Designing a minibinder against a bacterial cupin

An arginine on a target loop, close to a proline-glycine pair, was the most distinctive residue of a site otherwise rich in small and nonpolar side chains. The target was a bacterial cupin type-2 domain-containing protein, and the binder a helical miniprotein of 77 residues. All structures and binding effects described here were computed, not measured.

Target sequence: MPKIDLSTLSRSTGSSYPASHDAAMVGRSSLRIGDAAGLTQFGVNLVRLEPGALSSLRHWHEQQDEFLMVTDGALTLIEDNGETLLQRGDCAAFPAGVANGHHLINRSAAPASFLVIGTRTSQEVAWYSDLDMKVTVQDRVMTYTRRDGSAMDREDAP

Starting binder: MSEEEIKRFAKILYPRLKEHAVKNGVDLRDEKALIKWAFKVAKIYGEPEAKVMLQAMVYVILDVKEKLKRGEDPASN

Co-folded model of the target and the binder:
């Protein structure tokens, strides 16, 4: 059956970010429903944010489109030019190549959730708007560097 | 973000922050290590989110101290 039983899926936590940057993702978890269904051309994830949690570090993509819909609760969309409250059913889209750093924060008192779809490309650069950091994807291998391409400082454990 | 909101979010998030610290090899019995780690993490955030993370670490430290007084596993939630 093409219906996906979400109750059978394991929740993922953490991120691909460098070690101490990964701490910014506490309170975020997801179900990787696209991968569970065998979809390969784009990711489909159902993301849960506890109060105070961030969807990601604020960023934008050169090559990959992103689309999201709030499925439960309320989430604040933060962009370069301001903030917008999104309620259940509201959508946002971020076309590839538009330099508008974006992410969500849960500023409510209850958990919230959103469905996010992102295209997958073998080549990509994503820029982190609040950090001296970018991620480069080449042949599906991700590399985090400073914006000038130099290696990141060691930011892991003491 | 109000001081009340900072405390509220930090109170909700601190168990996850404690779990994350353990996963990254931070010894919960070493308060100096926790504080050093917390400032490293907070550098990543802009205001006011950095205040939430620092406040959450205060709650981690208090929780660990209380559990050690009771003879409990400091990593437990």
């Amino acid at each position: 059956m093409p219906k996906i039983d979400l109750s059978t899926l394991s929740r993922s936590t953490g991120s691909s970010y460098p070690a101490s940057h990964d701490a910014a993702m506490v309170g975020r978890s997801s179900l990787r429903i696209g991968d569970a269904a065998g979809l390969t051309q784009f990711g489909v994830n159902l993301v849960r944010l506890e109060p105070g949690a961030l969807s990601s570090l604020r960023h934008w993509h050169e090559q990959q489109d992103e689309f999201l819909m709030v499925t439960d609760g309320a989430l604040t969309l933060i962009e370069d030019n301001g903030e917008t409250l999104l309620q259940r059913g509201d959508c946002a889209a971020f076309p590839a190549g538009v330099a508008n750093g974006h992410h969500l924060i849960n500023r409510s008192a209850a958990p919230a959730s959103f469905l996010v779809i992102g295209t997958r490309t073998s080549q990509e650069v994503a820029w982190y708007s609040d950090l001296d950091m970018k991620v480069t994807v080449q042949d599906r291998v991700m590399t985090y560097t400073r914006r000038d391409g130099s290696a990141m400082d060691r930011e892991d454990a003491p | 973000m109000s001081e009340e909101e900072i405390k509220r979010f930090a109170k909700i998030l601190y168990p996850r922050l404690k779990e994350h610290a353990v996963k990254n090899g931070v010894d919960l019995r070493d308060e100096k290590a926790l504080i050093k780690w917390a400032f490293k993490v907070a550098k990543i955030y802009g205001e006011p989110e950095a205040k939430v993370m620092l406040q959450a670490m205060v709650y981690v430290i208090l929780d660990v101290k209380e559990k050690l007084k009771r003879g409990e596993d400091p990593a437990s939630n």

Each round mutated the best binder so far, called the reference, and ranked the variant against it.

1. The round combined p.Leu13Ala/p.Arg16Gly/p.Tyr45Phe. Binder Leu13 had rested on target Gly52, and Arg16 had grazed target Val26 and Gly27. Binder loop residue Tyr45 had hydrogen-bonded to the backbone of target Ala23 and Ala24 and touched Leu54. The predicted affinity class was severely compromised. No reliable binding mode emerged. Lost bulk, a helix-loosening glycine or the missing hydroxyl could each have contributed.

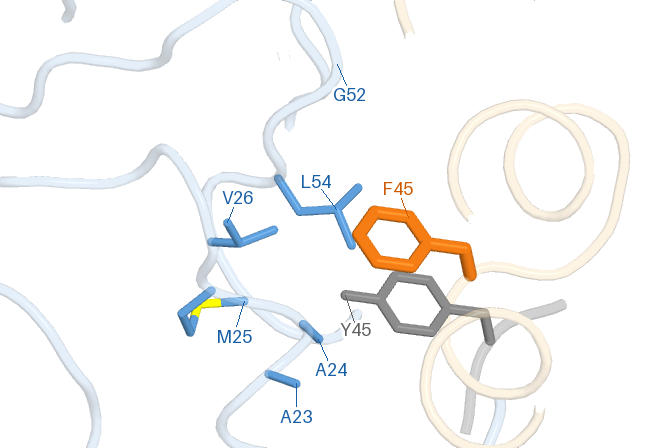
The p.Tyr45Phe site, with the old side chain gray, the new one orange and target residues, including Ala23, Ala24 and Leu54, blue. Here and below, any dashes link polar atoms that lie close in one sampled model; the text counts only contacts that most of the models share.

2. Mutation p.Phe9Arg replaced a ring in the binder's first helix that lay against target Pro51, Gly52 and Arg107. The variant was predicted to underperform the reference. It could not be placed with confidence, plausibly because it had traded a flat packing surface for a positive charge beside the target's arginine.

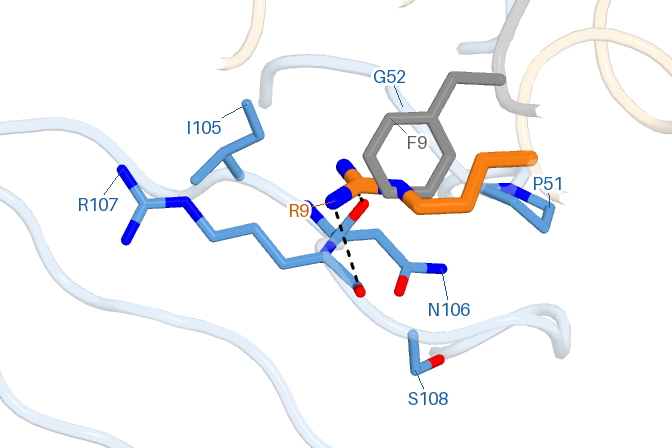
Mutation p.Phe9Arg beside target Pro51, Gly52 and Arg107.

3. Next came p.Arg16Lys/p.Leu17Lys/p.Tyr45His. Binder Arg16 and Leu17 had only brushed target Val26, while Tyr45 had bonded to the target backbone at Ala23 and Ala24. The modelled interaction suffered greatly. The complex was left uncertain. Histidine may have been too short to stand in for tyrosine, but its effect could not be separated from that of the lysines.

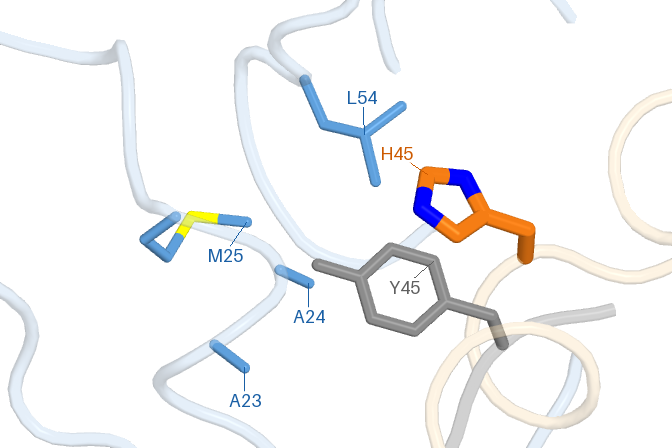
Mutation p.Tyr45His with target Ala23, Ala24, Met25 and Leu54.

4. With p.Phe9Asn, a small neutral amide replaced the ring covering target Pro51, Gly52 and Arg107. Expected affinity was compromised. Again no dependable arrangement was found. Since an uncharged replacement also fell short, lost ring packing explained both mutations at this position better than charge repulsion alone.

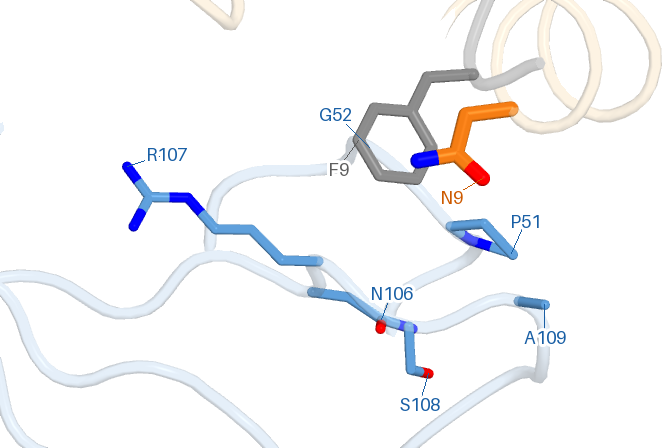
Mutation p.Phe9Asn near target Pro51, Gly52 and Arg107.

5. Mutation p.Val41Phe enlarged a residue of the binder's second helix that sat against target Ala23. In the prediction, this binder underperformed the reference. Its position on the target was unresolved; a phenyl ring probably needed more room than this close approach allowed.

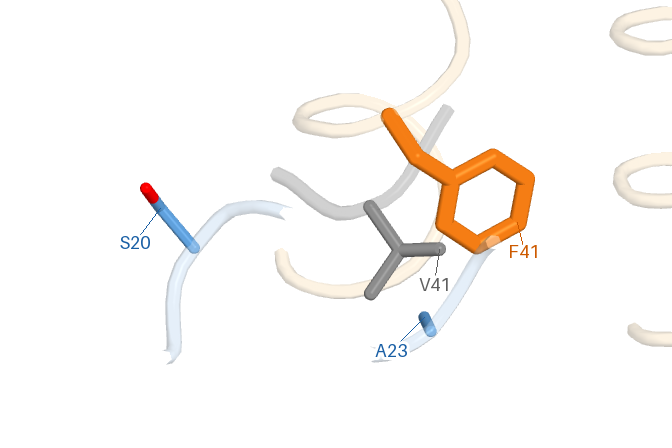
Mutation p.Val41Phe with target Ser20 and Ala23.

6. Mutation p.Leu13Val shortened the first-helix side chain that met target Gly52. The computed interaction suffered, and the starting design remained the reference. There was no trustworthy complex to inspect, but with the binder seated as it then was, valine may have lacked the reach to replace leucine.

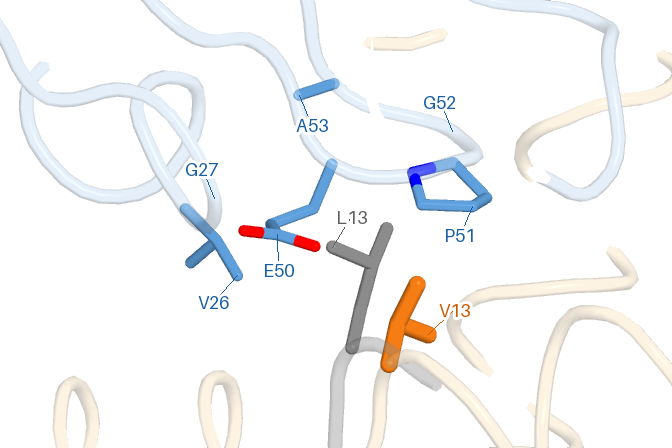
Mutation p.Leu13Val among target Val26, Pro51 and Gly52.

7. Mutation p.His20Lys altered a first-helix residue that had hydrogen-bonded to target Asp22 and touched Ala23 and Val26. The predicted affinity class was greatly improved, and the variant became the reference. Binder Lys20 formed a salt bridge with target Asp22, bonded to the backbone of target Thr13 and still touched Ala23. Elsewhere, binder Leu13 gained contact with target Val26, while binder Tyr45 lost its bond to target Ala23. A long, positively charged side chain likely suited the nearby carboxylate in this orientation.

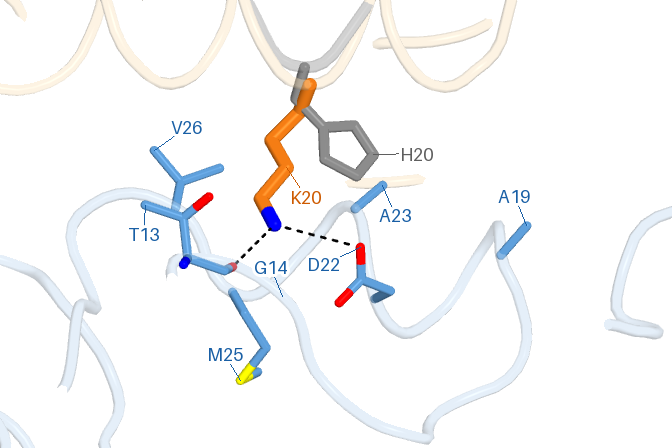
Mutation p.His20Lys with target Thr13, Asp22, Ala23 and Val26.

8. Mutation p.Met53Arg changed a third-helix residue that had touched target Val26 in the starting design but had no persistent target contact in the reference. The binder was predicted to underperform the reference by a wide margin. No credible complex formed, and lost contacts did not explain the result. Perhaps the charge was poorly accommodated in sheltered, nonpolar surroundings.

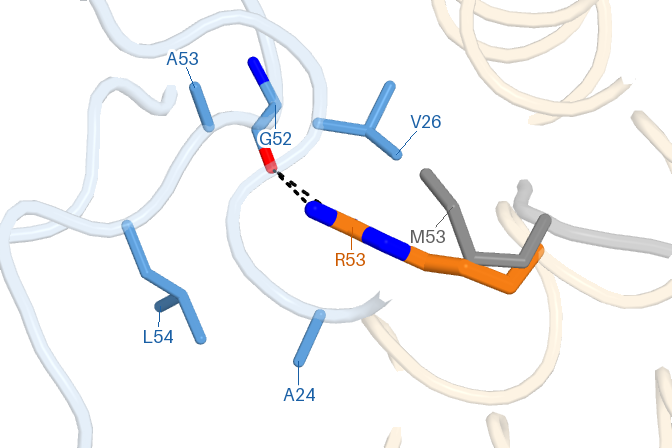
Mutation p.Met53Arg near target Val26, Gly52 and Leu54.

9. The round introduced p.Leu13Val/p.Lys20Gly/p.Glu49Asp. Binder Leu13 had touched target Val26 and Gly52, Lys20 had paired with target Asp22, and Glu49, in the third helix, had lain against target Ile105 while pairing with Arg107. The modelled interaction benefited greatly, and all three mutations were carried forward. The binder shifted: Val13 met target Pro51, Gly20 skimmed target Val26, and Asp49 kept the glutamate's partners. Binder Ile12, Arg16 and Asn24 gained contacts with target Ala109, Glu50 and Ala23, respectively. Binder Tyr45 left target Ala24 and now bonded to the backbone of Gly52. Together, the smaller side chains probably allowed a new seating that outweighed the lost lysine salt bridge.

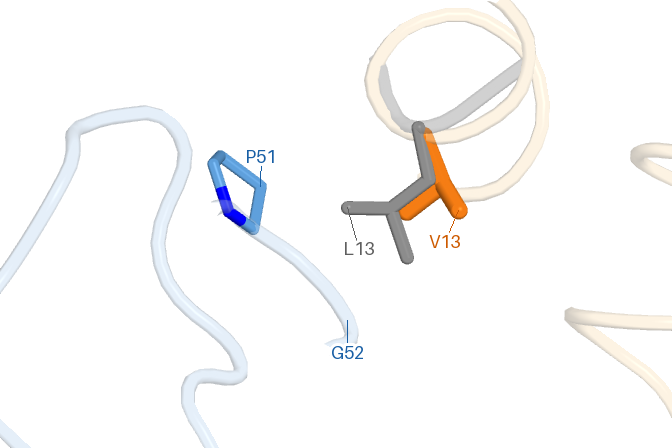
Mutation p.Leu13Val beside target Pro51 and Gly52, with the old binder laid onto the new pose.

10. The mutations were p.Ile12Val/p.Asn24His/p.Tyr45Leu. Binder Ile12 had touched target Pro51 and Ala109, Asn24 had touched target Ala23, and Tyr45 had lain against target Leu54 and Ile105 while bonding to Gly52. Expected affinity was severely compromised. Binder Val12 retained only target Pro51, and Leu45 only target Leu54, although His24 added a hydrogen bond to target Asp22. Losing the tyrosine's ring and hydroxyl was a plausible cause, though not one tested alone.

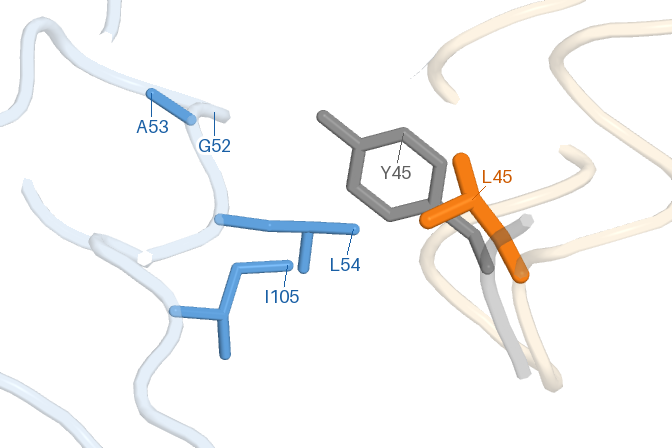
Mutation p.Tyr45Leu with target Gly52, Leu54 and Ile105.

11. In p.Arg16Phe/p.Ile44Lys/p.Asp49Glu, each binder helix carried a mutation. Arg16 had leaned on target Glu50, Ile44 had nestled among target Ala24, Met25, Leu54 and Leu57, and Asp49 had paired with target Arg107. As computed, the binder fell far below the reference. It found no convincing placement. Putting lysine's charge into a hydrophobic patch seemed the likeliest difficulty, though the other mutations may have shared the blame.

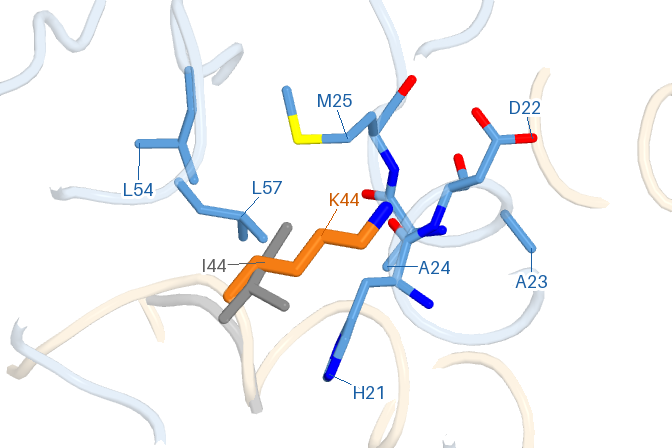
Mutation p.Ile44Lys among target Ala24, Met25, Leu54 and Leu57, with the variant laid onto the earlier design's pose.

12. Mutation p.Val13Leu restored leucine where valine had touched target Pro51. The predicted interaction suffered heavily. Leucine reached target Pro51 and Gly52, but the binder moved, separating its Ile12, Val41 and Ile44 from target Pro51, Ala24 and Leu54, respectively. A new salt bridge from binder Arg16 to target Glu50 did not compensate. Read alongside round 6, this suggested that the preferred size depended on context: leucine suited the original seating and valine the shifted one.

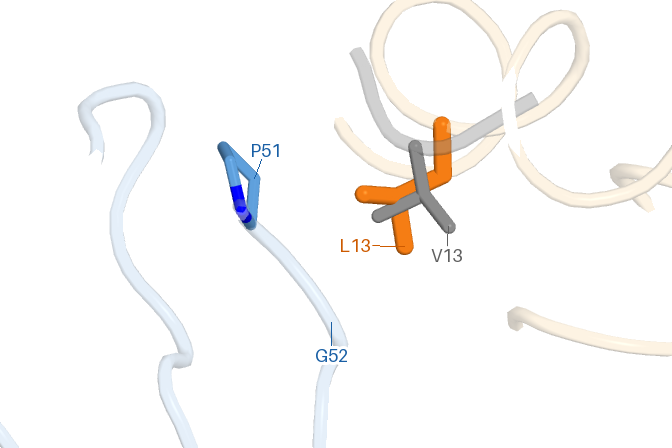
Mutation p.Val13Leu beside target Pro51 and Gly52.

13. Mutation p.Asn24His, now alone, replaced the first-helix amide resting on target Ala23. The computed affinity class was compromised. Histidine kept that contact and hydrogen-bonded to target Asp22, but binder Val41 parted from target Ala24, and Ile44 from target Leu54. The added bond apparently mattered less than the packing lost along the second helix.

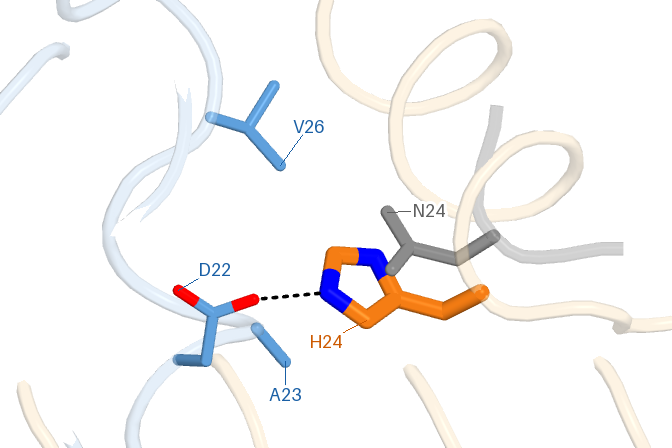
Mutation p.Asn24His with target Asp22, Ala23 and Val26.

14. Mutation p.Gly20Lys returned lysine to a position where glycine had scarcely reached target Val26. The binder was expected to underperform the reference badly. Lysine lay against target Ala23 and Val26 without recovering its salt bridge to Asp22. Binder Val41 lost target Ala24, and Ile44 lost target Leu54 and Leu57. The side chain that had helped in round 7 now seemed to wedge the surfaces apart.

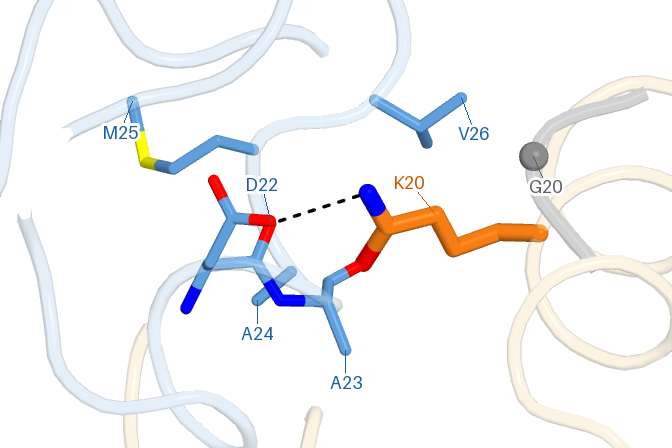
Mutation p.Gly20Lys near target Asp22, Ala23 and Val26.

15. Mutation p.Trp37Tyr exchanged a second-helix aromatic residue that had covered target Ala23 and Val26. The modelled interaction benefited, and the variant became the reference. Tyrosine stayed against target Ala23 and hydrogen-bonded to its backbone, while binder Lys40 gained contact with target Ser20. The smaller ring probably fitted more closely while bringing a hydroxyl within reach of the main chain.

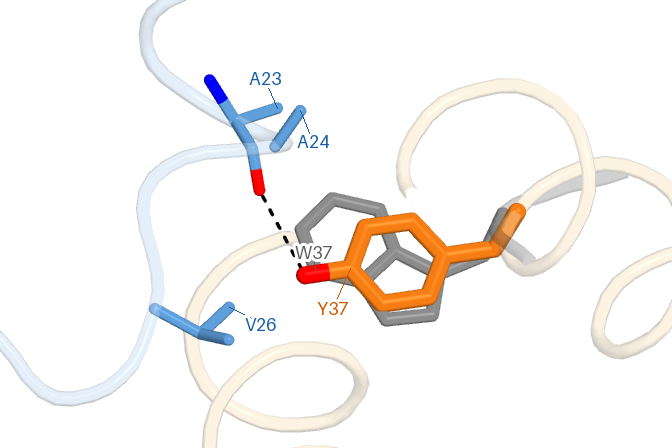
Mutation p.Trp37Tyr with target Ala23, Ala24 and Val26.

16. The round combined p.Phe9Met/p.Lys36Arg/p.Lys43Arg. Binder Phe9 had covered target Pro51, Gly52 and Arg107; in the second helix, Lys36 had no lasting contact and Lys43 only grazed target Asp156. Predicted affinity was sharply compromised. Methionine touched target Pro51, Arg107 and Ser108 but missed Gly52, and neither new arginine engaged the target steadily. Binder Asn24 and Tyr37 both lost hydrogen bonds to the backbone of target Ala23. Removal of the ring was a likely contributor, given rounds 2 and 4, but was not isolated here.

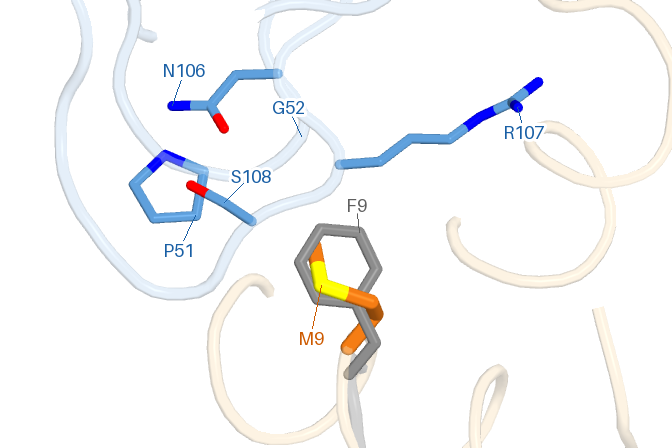
Mutation p.Phe9Met beside target Pro51, Gly52, Arg107 and Ser108.

17. The mutations were p.Phe9Tyr/p.Lys43Arg/p.Asp49Leu. Binder Phe9 and Asp49 had both engaged target Arg107, by packing and by a salt bridge, while Lys43 had lightly touched target Asp156. In the prediction, the binder greatly underperformed the reference. No well-defined complex remained. Leucine could not pair with the target's arginine, and the added hydroxyl may have crowded the loops, but their separate effects were unknown.

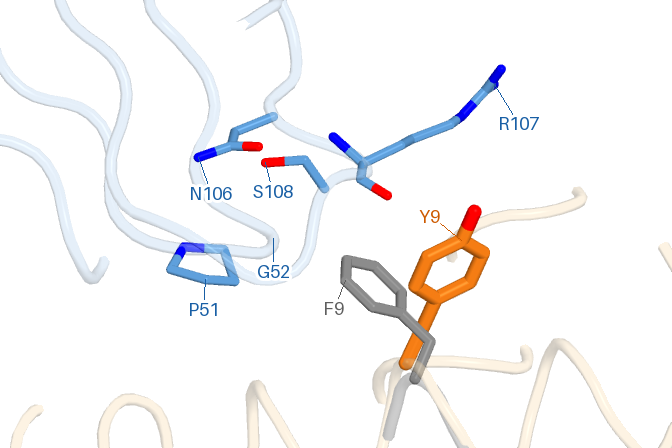
Mutation p.Phe9Tyr near target Pro51, Gly52 and Arg107, with the variant laid onto the earlier design's pose.

The best design overall came from round 15 and carried p.Leu13Val/p.His20Gly/p.Trp37Tyr/p.Glu49Asp relative to the start. It ranked far above the starting binder, and its interface was predicted with confidence.

Final binder: MSEEEIKRFAKIVYPRLKEGAVKNGVDLRDEKALIKYAFKVAKIYGEPDAKVMLQAMVYVILDVKEKLKRGEDPASN

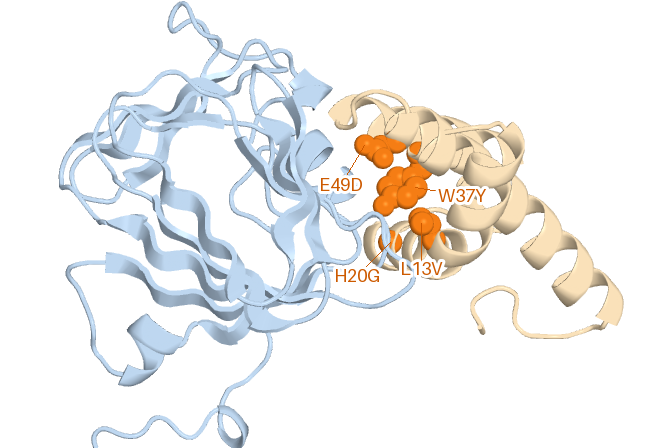
The whole final complex, with the target pale blue, the binder pale orange and side chains that differ from the start as orange spheres.

Around the target's loops, the predictions favored a nonpolar aromatic ring at binder position 9, against target Pro51, Gly52 and Arg107, with binder Ile12 and Val13 adding branched surfaces against the proline. They also favored an acid at binder position 49 to pair with target Arg107, a hydrophobic Ile44 for target Ala24, Met25, Leu54 and Leu57, and Tyr45 to bond to the backbone of target Gly52 while covering Leu54 and Ile105. Support for these last three positions came only from contacts and combined mutations.

At target Ala23, the predictions favored side chains able to hydrogen-bond to its backbone, supplied by binder Asn24 and Tyr37, with a compact Val41 and a minimal Gly20 nearby. They argued against polar replacements for binder Phe9, positive charge at position 53 and probably 44, and a bulky ring at 41. Once the binder had shifted, larger residues at its positions 13, 20 and 24 were also disfavored, apparently because each local gain cost hydrophobic packing elsewhere.